User: The target is imidazole glycerol phosphate synthase subunit hisH from Cyanidium caldarium: MKNIGIINCGMGNLHSVSNAISNIGFNPVIINASKDLVSFACSALVLPGVGSFDLAIDRLEKKNLIEPVKLWIQEDRPFVGICLGLQLLFEGSDEGSKPGLKIFNGYVSQFKHSLVKKVPHMGWNKLYFNRFNTIDNLVPHYFHYDLQPWAYFVHSYYIEPKDCYTFNTTSLTFYGKQKIVSSISYNNILATQFHPEKSGLFGLFILKRFLSSY

The starting nanobody is: EVQLVESGGGLVQAGGSLRLFCAASGFTFSSHLMAWLRQAPGKRREWVAMIGTGGETDYADSVKDRFTISRDNAKNTVSLQMNSLKPEDTAIYFCATEVWFTKSEFRTDYWGQGTQVTVSS

Here is the predicted structure of the unmutated complex.
């Protein structure tokens, strides 16, 4: 049974993510310091989170996890970002003033009420996929399995990539008049704006397919 | 800004052929899936053919084996070779990019003004 490290940035309900990882046949372990990555011999790393961009960065800094996470990704080791964990991969956020992990070019922006009726974007919403499997092997499986491509969202900010050429946009979602990048991939990175741990069988399918490939 | 300009439409007899062209600008063409859509009078817009960044192609069942999509990344053009044309192929044809799918529908924010193809019996 492979150990999947769940980074504890002090935000969100790690119980839901741990339960999802267990349900798909892996052993969730909580990462509070860089030594935990080595001592648990983690085969993949999950960065979950909800809430404040700056607070999450501060807590990762205090736990000395910023550089180990960046190194994990630089070494092309399996990585999953969930909600805030997707946003932290970018340069920064309208929500705050601290820099993100800067894995990808782009910025995190607040929804504009001219484009959407309610903030936050909360609830189930549809995913749209690229039809060809030229960049991400997960997408064709949605079309081959009779899964409903709906996922659970809860967020007030969304990513605005500066350039889509450095990573693959694997799904889009539409909320009011706002187009949202709802998931991305790049090498061994999968990151979602939605919460796969709260998205029923579809969310568990995504996690299982990704984590089983390593 | 994204610009897509179609050309090559016209009037043709049933069984004939036409070749459509699309000139693209305002984005890195080689990094985007390209598609042809069409809309007949009183009908909703449908996708016809698409071509991926690696040259993969797919076609609607109604045009399979009669139409061929191709791209030229050096010239930023997409073309659609349409053979064995039928009156049912009469439509405005649109070049598009940023095309995204669920199982039963698609969406796109970028398409051109279109070029008319009319197939007479």
């Amino acid at each position: 049974m492979k150990n999947i490290g769940i980074i504890n940035c002090g935000m969100g309900n790690l119980h839901s993510v741990s339960n999802a990882i267990s349900n798909i046949g892996f052993n969730p372990v909580i990462i509070n310091a860089s030594k935990d990555l080595v001592s648990f011999a983690c085969s993949a790393l999950v960065l979950p989170g909800v809430g404040s961009f700056d607070l999450a960065i501060d807590r990762l800094e205090k736990k000395n996890l910023i550089e180990p996470v960046k190194l994990w990704i630089q070494e092309d080791r399996p990585f999953v970002g969930i909600c805030l964990g997707l946003q932290l991969l970018f340069e920064g956020s309208d929500e705050g003033s601290k820099p993100g992990l800067k894995i990808f070019n782009g910025y995190v922006s607040q929804f504009k009420h001219s484009l959407v009726k309610k903030v936050p974007h909360m609830g189930w919403n549809k995913l749209y996929f690229n039809r060809f499997n030229t960049i991400d092997n997960l997408v064709p499986h949605y079309f081959h399995y009779d899964l409903q491509p709906w996922a659970y969202f809860v967020h007030s900010y969304y990513i605005e990539p500066k350039d889509c050429y450095t990573f693959n946009t694997t799904s889009l979602t539409f909320y009011g008049k706002q187009k949202i990048v709802s998931s991305i991939s790049y090498n061994n990175i999968l990151a979602t704006q939605f919460h796969p741990e709260k998205s029923g069988l579809f969310g568990l399918f995504i996690l299982k397919r990704f984590l089983s490939s390593y | 800004e994204v610009q897509l300009v179609e050309s090559g439409g016209g009037l043709v007899q049933a069984g004939g052929s036409l070749r459509l062209f699309c000139a693209a600008s305002g984005f890195t063409f080689s990094s985007h899936l390209m598609a042809w859509l069409r809309q007949a009078p009183g009908k909703r817009r449908e996708w016809v053919a698409m071509i991926g960044t690696g040259g993969e192609t797919d076609y609607a069942d109604s045009v399979k084996d009669r139409f061929t999509i191709s791209r030229d990344n050096a010239k930023n053009t997409v073309s659609l070779q349409m053979n064995s044309l039928k009156p049912e192929d009469t439509a405005i044809y649109f070049c598009a990019t940023e095309v995204w799918f669920t199982k039963s529908e698609f969406r796109t924010d970028y398409w051109g003004q279109g070029t008319q193809v009319t197939v007479s019996s």

Where do they meet?

Model: On a patch of target strands and adjoining loops. All structures and binding effects here are computed, not measured, and numbering runs sequentially along each chain.

In the binder's CDR3, Trp100 lies against target Tyr128, Phe129, Asn130, Thr169, Ser171 and Leu172, while binder Phe101 makes a backbone hydrogen bond with target Phe129. CDR1, CDR2 and framework residues gather around target Arg131 and Phe132, and CDR1 also reaches target Tyr165.

User: What affinity change is expected from the binder substitution Ser31Val?

Model: None to speak of. Serine in CDR1 touches target Tyr165, whereas valine finds no lasting partner, so that contact seems dispensable. The starting sequence remains the working design.

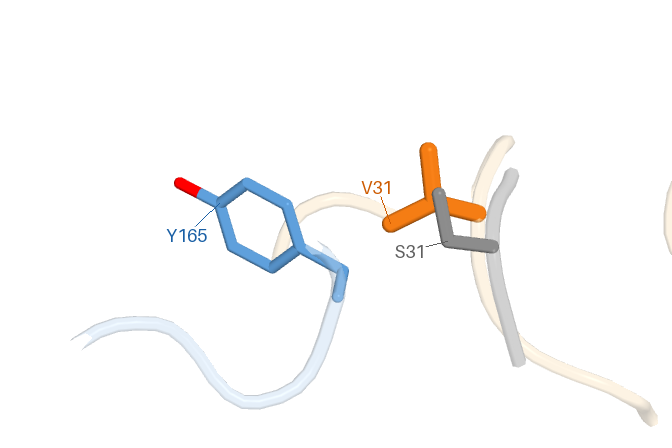
Ser31Val beside target Tyr165, with the old side chain gray, the new one orange and target residues blue. Only one of the repeated predictions is pictured each time, with dashes for its possible hydrogen bonds; only those that persist from model to model count as bonds in the text.

User: How does Lys103Ile compare with the working design?

Model: Predicted binding is comparable, so lysine stays. This CDR3 lysine touches target Phe143 and forms a salt bridge with Asp146. Isoleucine keeps Phe143 and trades the bridge for contact with target Pro149, while binder Thr102 gains a hydrogen bond to the target's Leu127 backbone. These changes may cancel out.

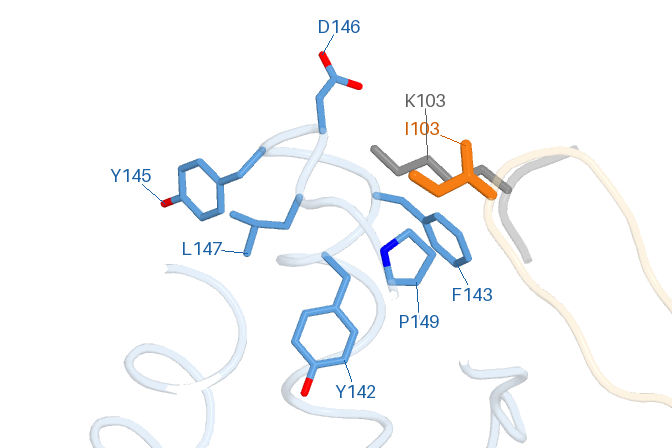
Lys103Ile near target Phe143, Asp146 and Pro149.

User: Claim: the Lys103Ala mutant binds better than the working design. Agree or disagree?

Model: Disagree; it is predicted to be about equal and is not kept. Alanine gives up the salt bridge and rests against target Asp146, Leu147 and Gln148. Binder Phe101 reaches target Tyr145, and binder Thr102 hydrogen-bonds to target Leu127 and Gln148. The lysine's charge appears replaceable.

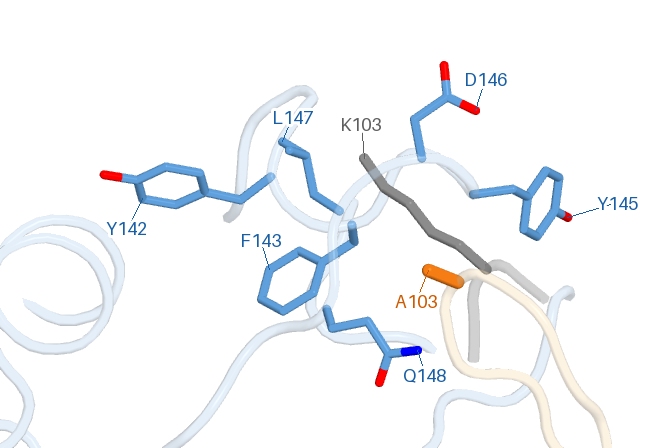
Lys103Ala near target Asp146, Leu147 and Gln148.

User: Give a verdict on Lys103Gly: tighter, looser or the same?

Model: Tighter, by prediction, and this becomes the working design. Glycine replaces lysine's contacts with a backbone-to-backbone hydrogen bond to target Leu147, although binder Glu105 loses its hold on target Tyr128. Having no side chain may let the loop bend into the geometry the new bond needs. Binder Thr102 again bonds to target Leu127, but that also happens with isoleucine and alanine, without net benefit.

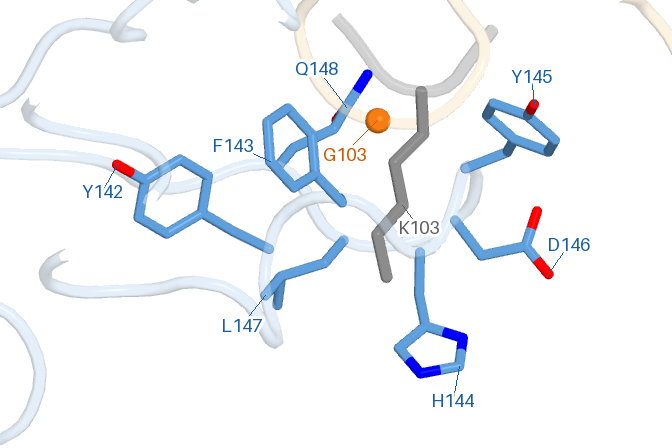
Lys103Gly near target Phe143, Asp146 and Leu147.

User: Is binding increased, decreased or unchanged by Val99Asn?

Model: Greatly decreased in the prediction, so valine stays. This CDR3 valine only grazes target Asn130, and the mutant cannot be placed reliably on the target, so contacts offer no explanation. Valine may support the loop's shape next to binder Trp100.

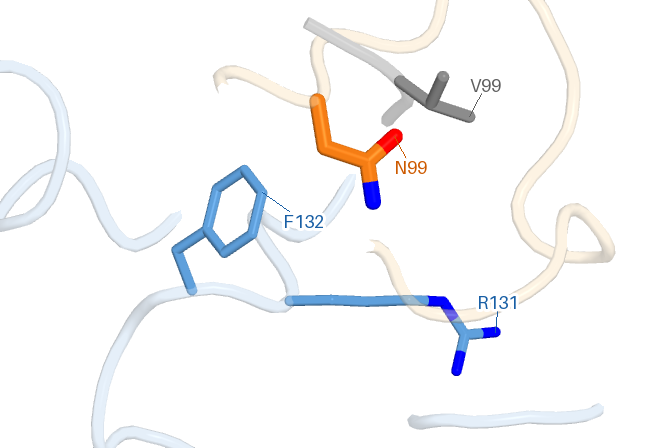
Val99Asn with target Arg131 and Phe132.

User: What is the expected affinity change for Arg107Trp?

Model: An increase, and the substitution is carried forward. Arginine in CDR3 lies against target Tyr128 and Phe174. Tryptophan keeps both and adds target Leu172 and Lys179. Its broad ring plausibly covers this largely hydrophobic strand surface better, and it removes a positive charge near the lysine.

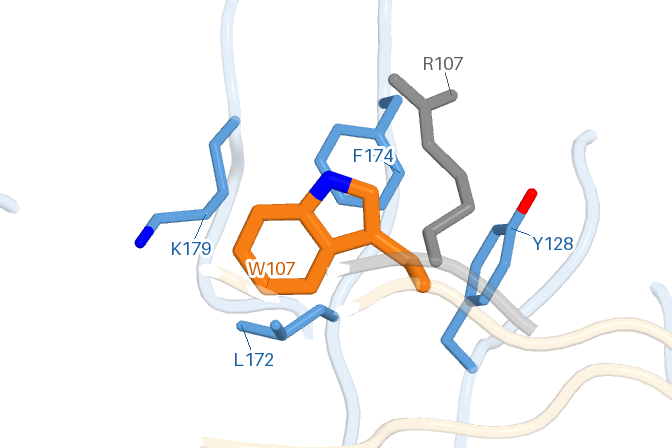
Arg107Trp among target Tyr128, Leu172, Phe174 and Lys179.

User: Report the expected outcome of Leu33Met.

Model: Binding is likely comparable to the working design's, and leucine stays. This CDR1 leucine contacts target Phe132. The longer, flexible methionine also reaches target Asn130, with no predicted advantage.

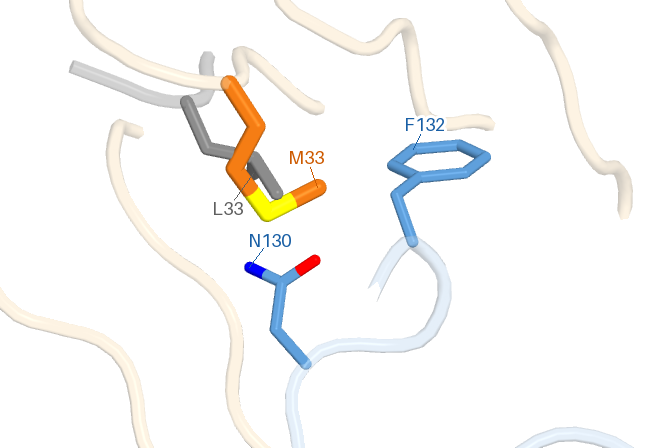
Leu33Met beside target Asn130 and Phe132.

User: Claim: Leu33Phe improves binding. Agree or disagree?

Model: Disagree; modelled binding is about equal, so leucine remains. Phenylalanine retains target Phe132 and adds Asn130 and Thr166. A nonpolar side chain against Phe132 seems sufficient, with extra reach adding little.

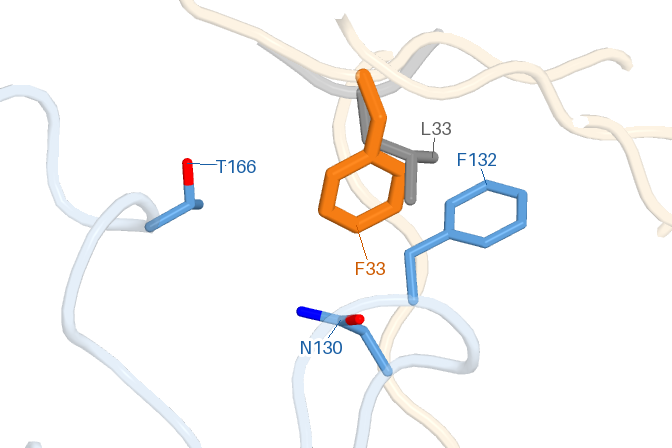
Leu33Phe with target Asn130, Phe132 and Thr166.

User: Is Gly52Gln tighter, looser or the same?

Model: Looser, as computed, and it is dropped. Glycine in CDR2 hardly reaches target Phe132, while glutamine rests against it. Binder Ser30 and Ser31 gain hydrogen bonds to target Tyr165, but binder Gly103 loses its backbone bond to target Leu147. The long side chain may shift the nanobody at that bond's expense.

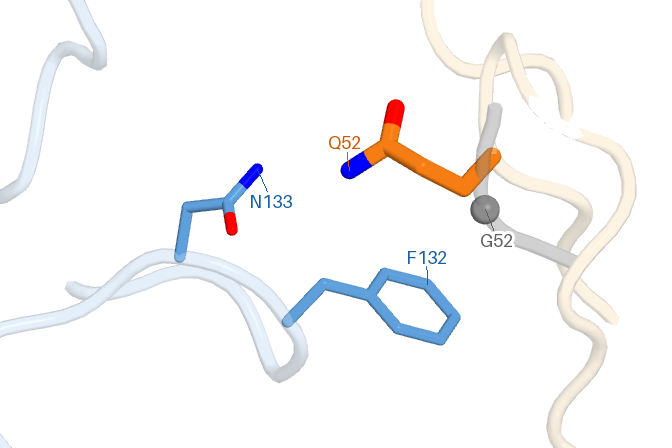
Gly52Gln beside target Phe132 and Asn133.

User: Classify the effect of Leu33Tyr on binding.

Model: Probably decreased, according to the prediction, so it is not kept. Tyrosine preserves the contact with target Phe132, adds Asn130 and hydrogen-bonds to Asn133. The backbones of binder Val99 and Ser104 also gain bonds to the target, but binder Met50 leaves target Arg131. Since phenylalanine is tolerated, accommodating the extra hydroxyl may be the cost.

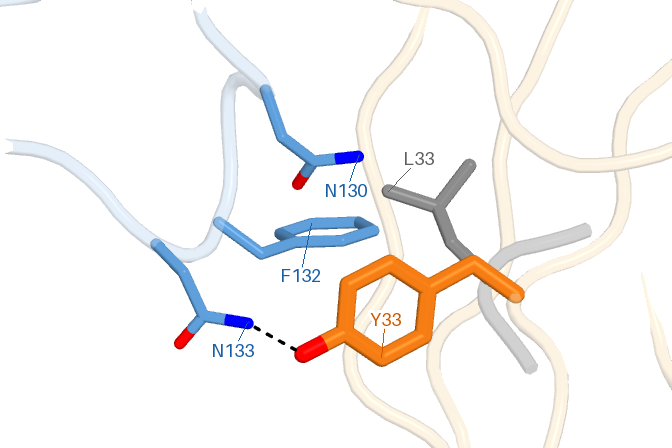
Leu33Tyr with target Asn130, Phe132 and Asn133.

User: What affinity change is expected for Gly52Asn?

Model: An increase, and it joins the working design. Asparagine settles against target Phe132, which glycine only brushes. Elsewhere, binder Glu98 and Trp100 gain contact with target Tyr165, and binder Asp109 hydrogen-bonds to it. One carbon shorter than glutamine, asparagine may fill the space without pulling binder Gly103 off the target.

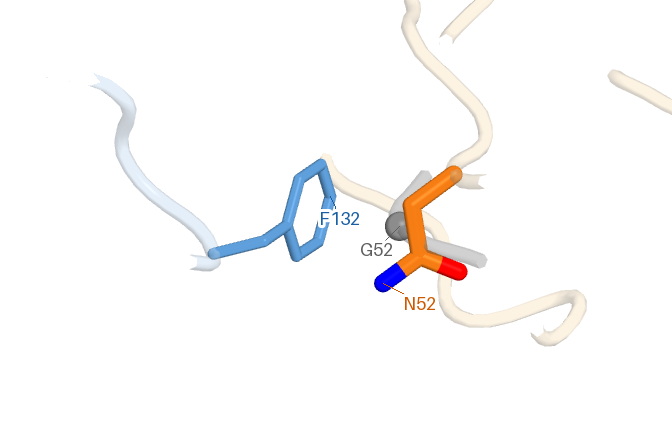
Gly52Asn beside target Phe132.

User: How does Asp109Tyr fare against the working design?

Model: Binding is predicted to be severely impaired, so aspartate stays. This CDR3 residue touches and hydrogen-bonds to target Tyr165 and forms a salt bridge with target Lys179. The mutant has no dependable bound arrangement. Losing the charge and adding a bulky ring are both possible causes.

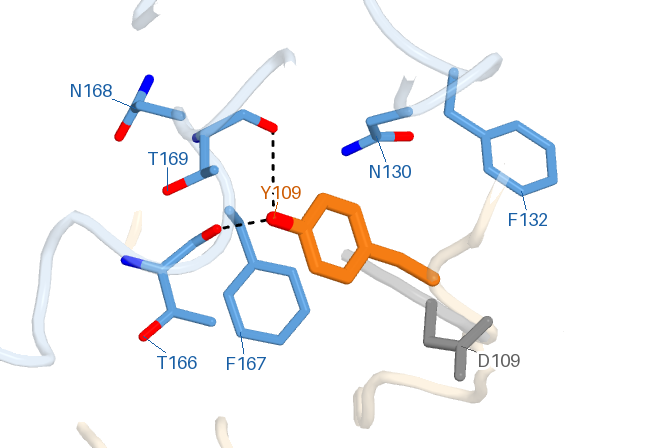
Asp109Tyr, with the old binder laid onto the new pose, near target Asn130, Phe132, Thr166 and Thr169.

User: Claim: the Trp107Phe mutant is a better binder. Agree or disagree?

Model: Disagree; it is predicted to bind far worse, so tryptophan stays. Phenylalanine keeps target Tyr128 and Phe174 but loses Leu172 and Lys179. Binder Trp100 also loses target Tyr165 and Ser171, and binder Asp109 its hydrogen bond to Tyr165. New contacts with target Asn130 and Tyr145 do not compensate. An aromatic ring alone seems insufficient without tryptophan's breadth.

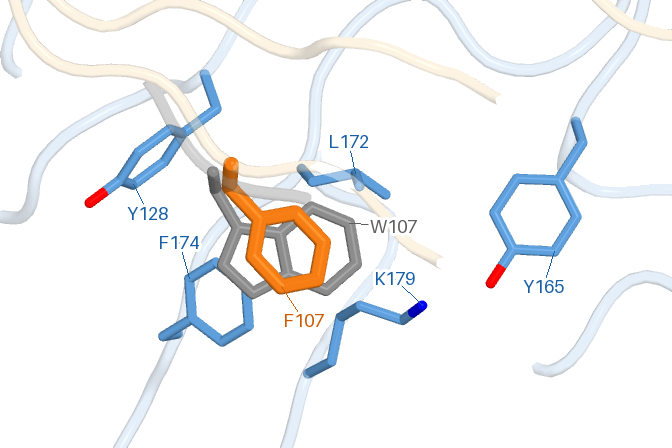
Trp107Phe among target Tyr128, Tyr165, Leu172, Phe174 and Lys179.

User: What is the verdict on Asn52Val?

Model: Much looser, by prediction, so asparagine stays. Both residues touch target Phe132. With valine, though, binder His32 and Glu98 leave target Tyr165, binder Met50 leaves target Arg131, and binder Glu56 approaches the like-charged target Asp136. Binder Ser31 and Val99 gain hydrogen bonds, but branching close to the backbone may distort CDR2 and unsettle the wider fit.

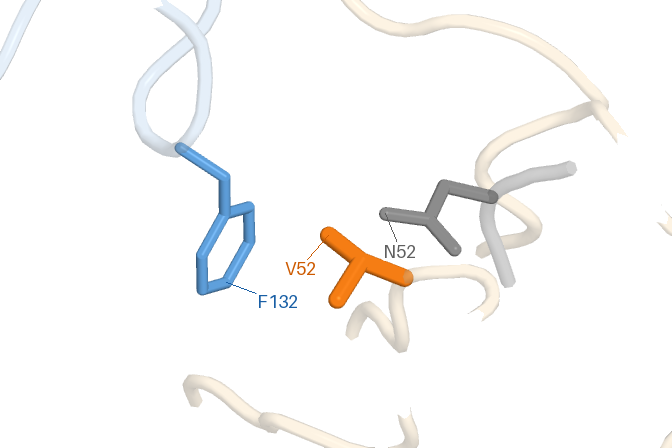
Asn52Val beside target Phe132.

User: Which design ranks highest overall?

Model: Lys103Gly/Arg107Trp/Gly52Asn, which is predicted to bind far better than the start, with moderate confidence in its modelled interface.

Its sequence is: EVQLVESGGGLVQAGGSLRLFCAASGFTFSSHLMAWLRQAPGKRREWVAMINTGGETDYADSVKDRFTISRDNAKNTVSLQMNSLKPEDTAIYFCATEVWFTGSEFWTDYWGQGTQVTVSS

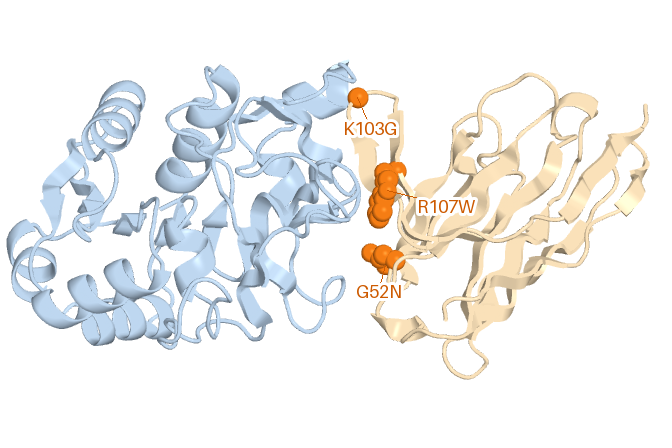
The final complex, with the target pale blue, the binder pale orange and Lys103Gly/Arg107Trp/Gly52Asn as orange spheres.

User: What does this target want from a binder?

Model: The predictions favor broad aromatic side chains, binder Trp100 and Trp107, over the target strands around Tyr128, Leu172 and Phe174. They favor hydrogen bonds to the target backbone from binder positions 101 to 103, with glycine at 103. Binder Asp58, Glu105 and Asp109 supply negative partners for target Arg131, Lys126 and Lys179, respectively, though only Asp109 is varied here. Against target Phe132, they favor asparagine at binder position 52 and accept leucine, methionine or phenylalanine at 33.

In the binder, they disfavor glutamine or valine at 52, asparagine at 99, phenylalanine at 107, tyrosine at 109 and probably tyrosine at 33. Added contacts seem to help only when the rest of the interface can accommodate them.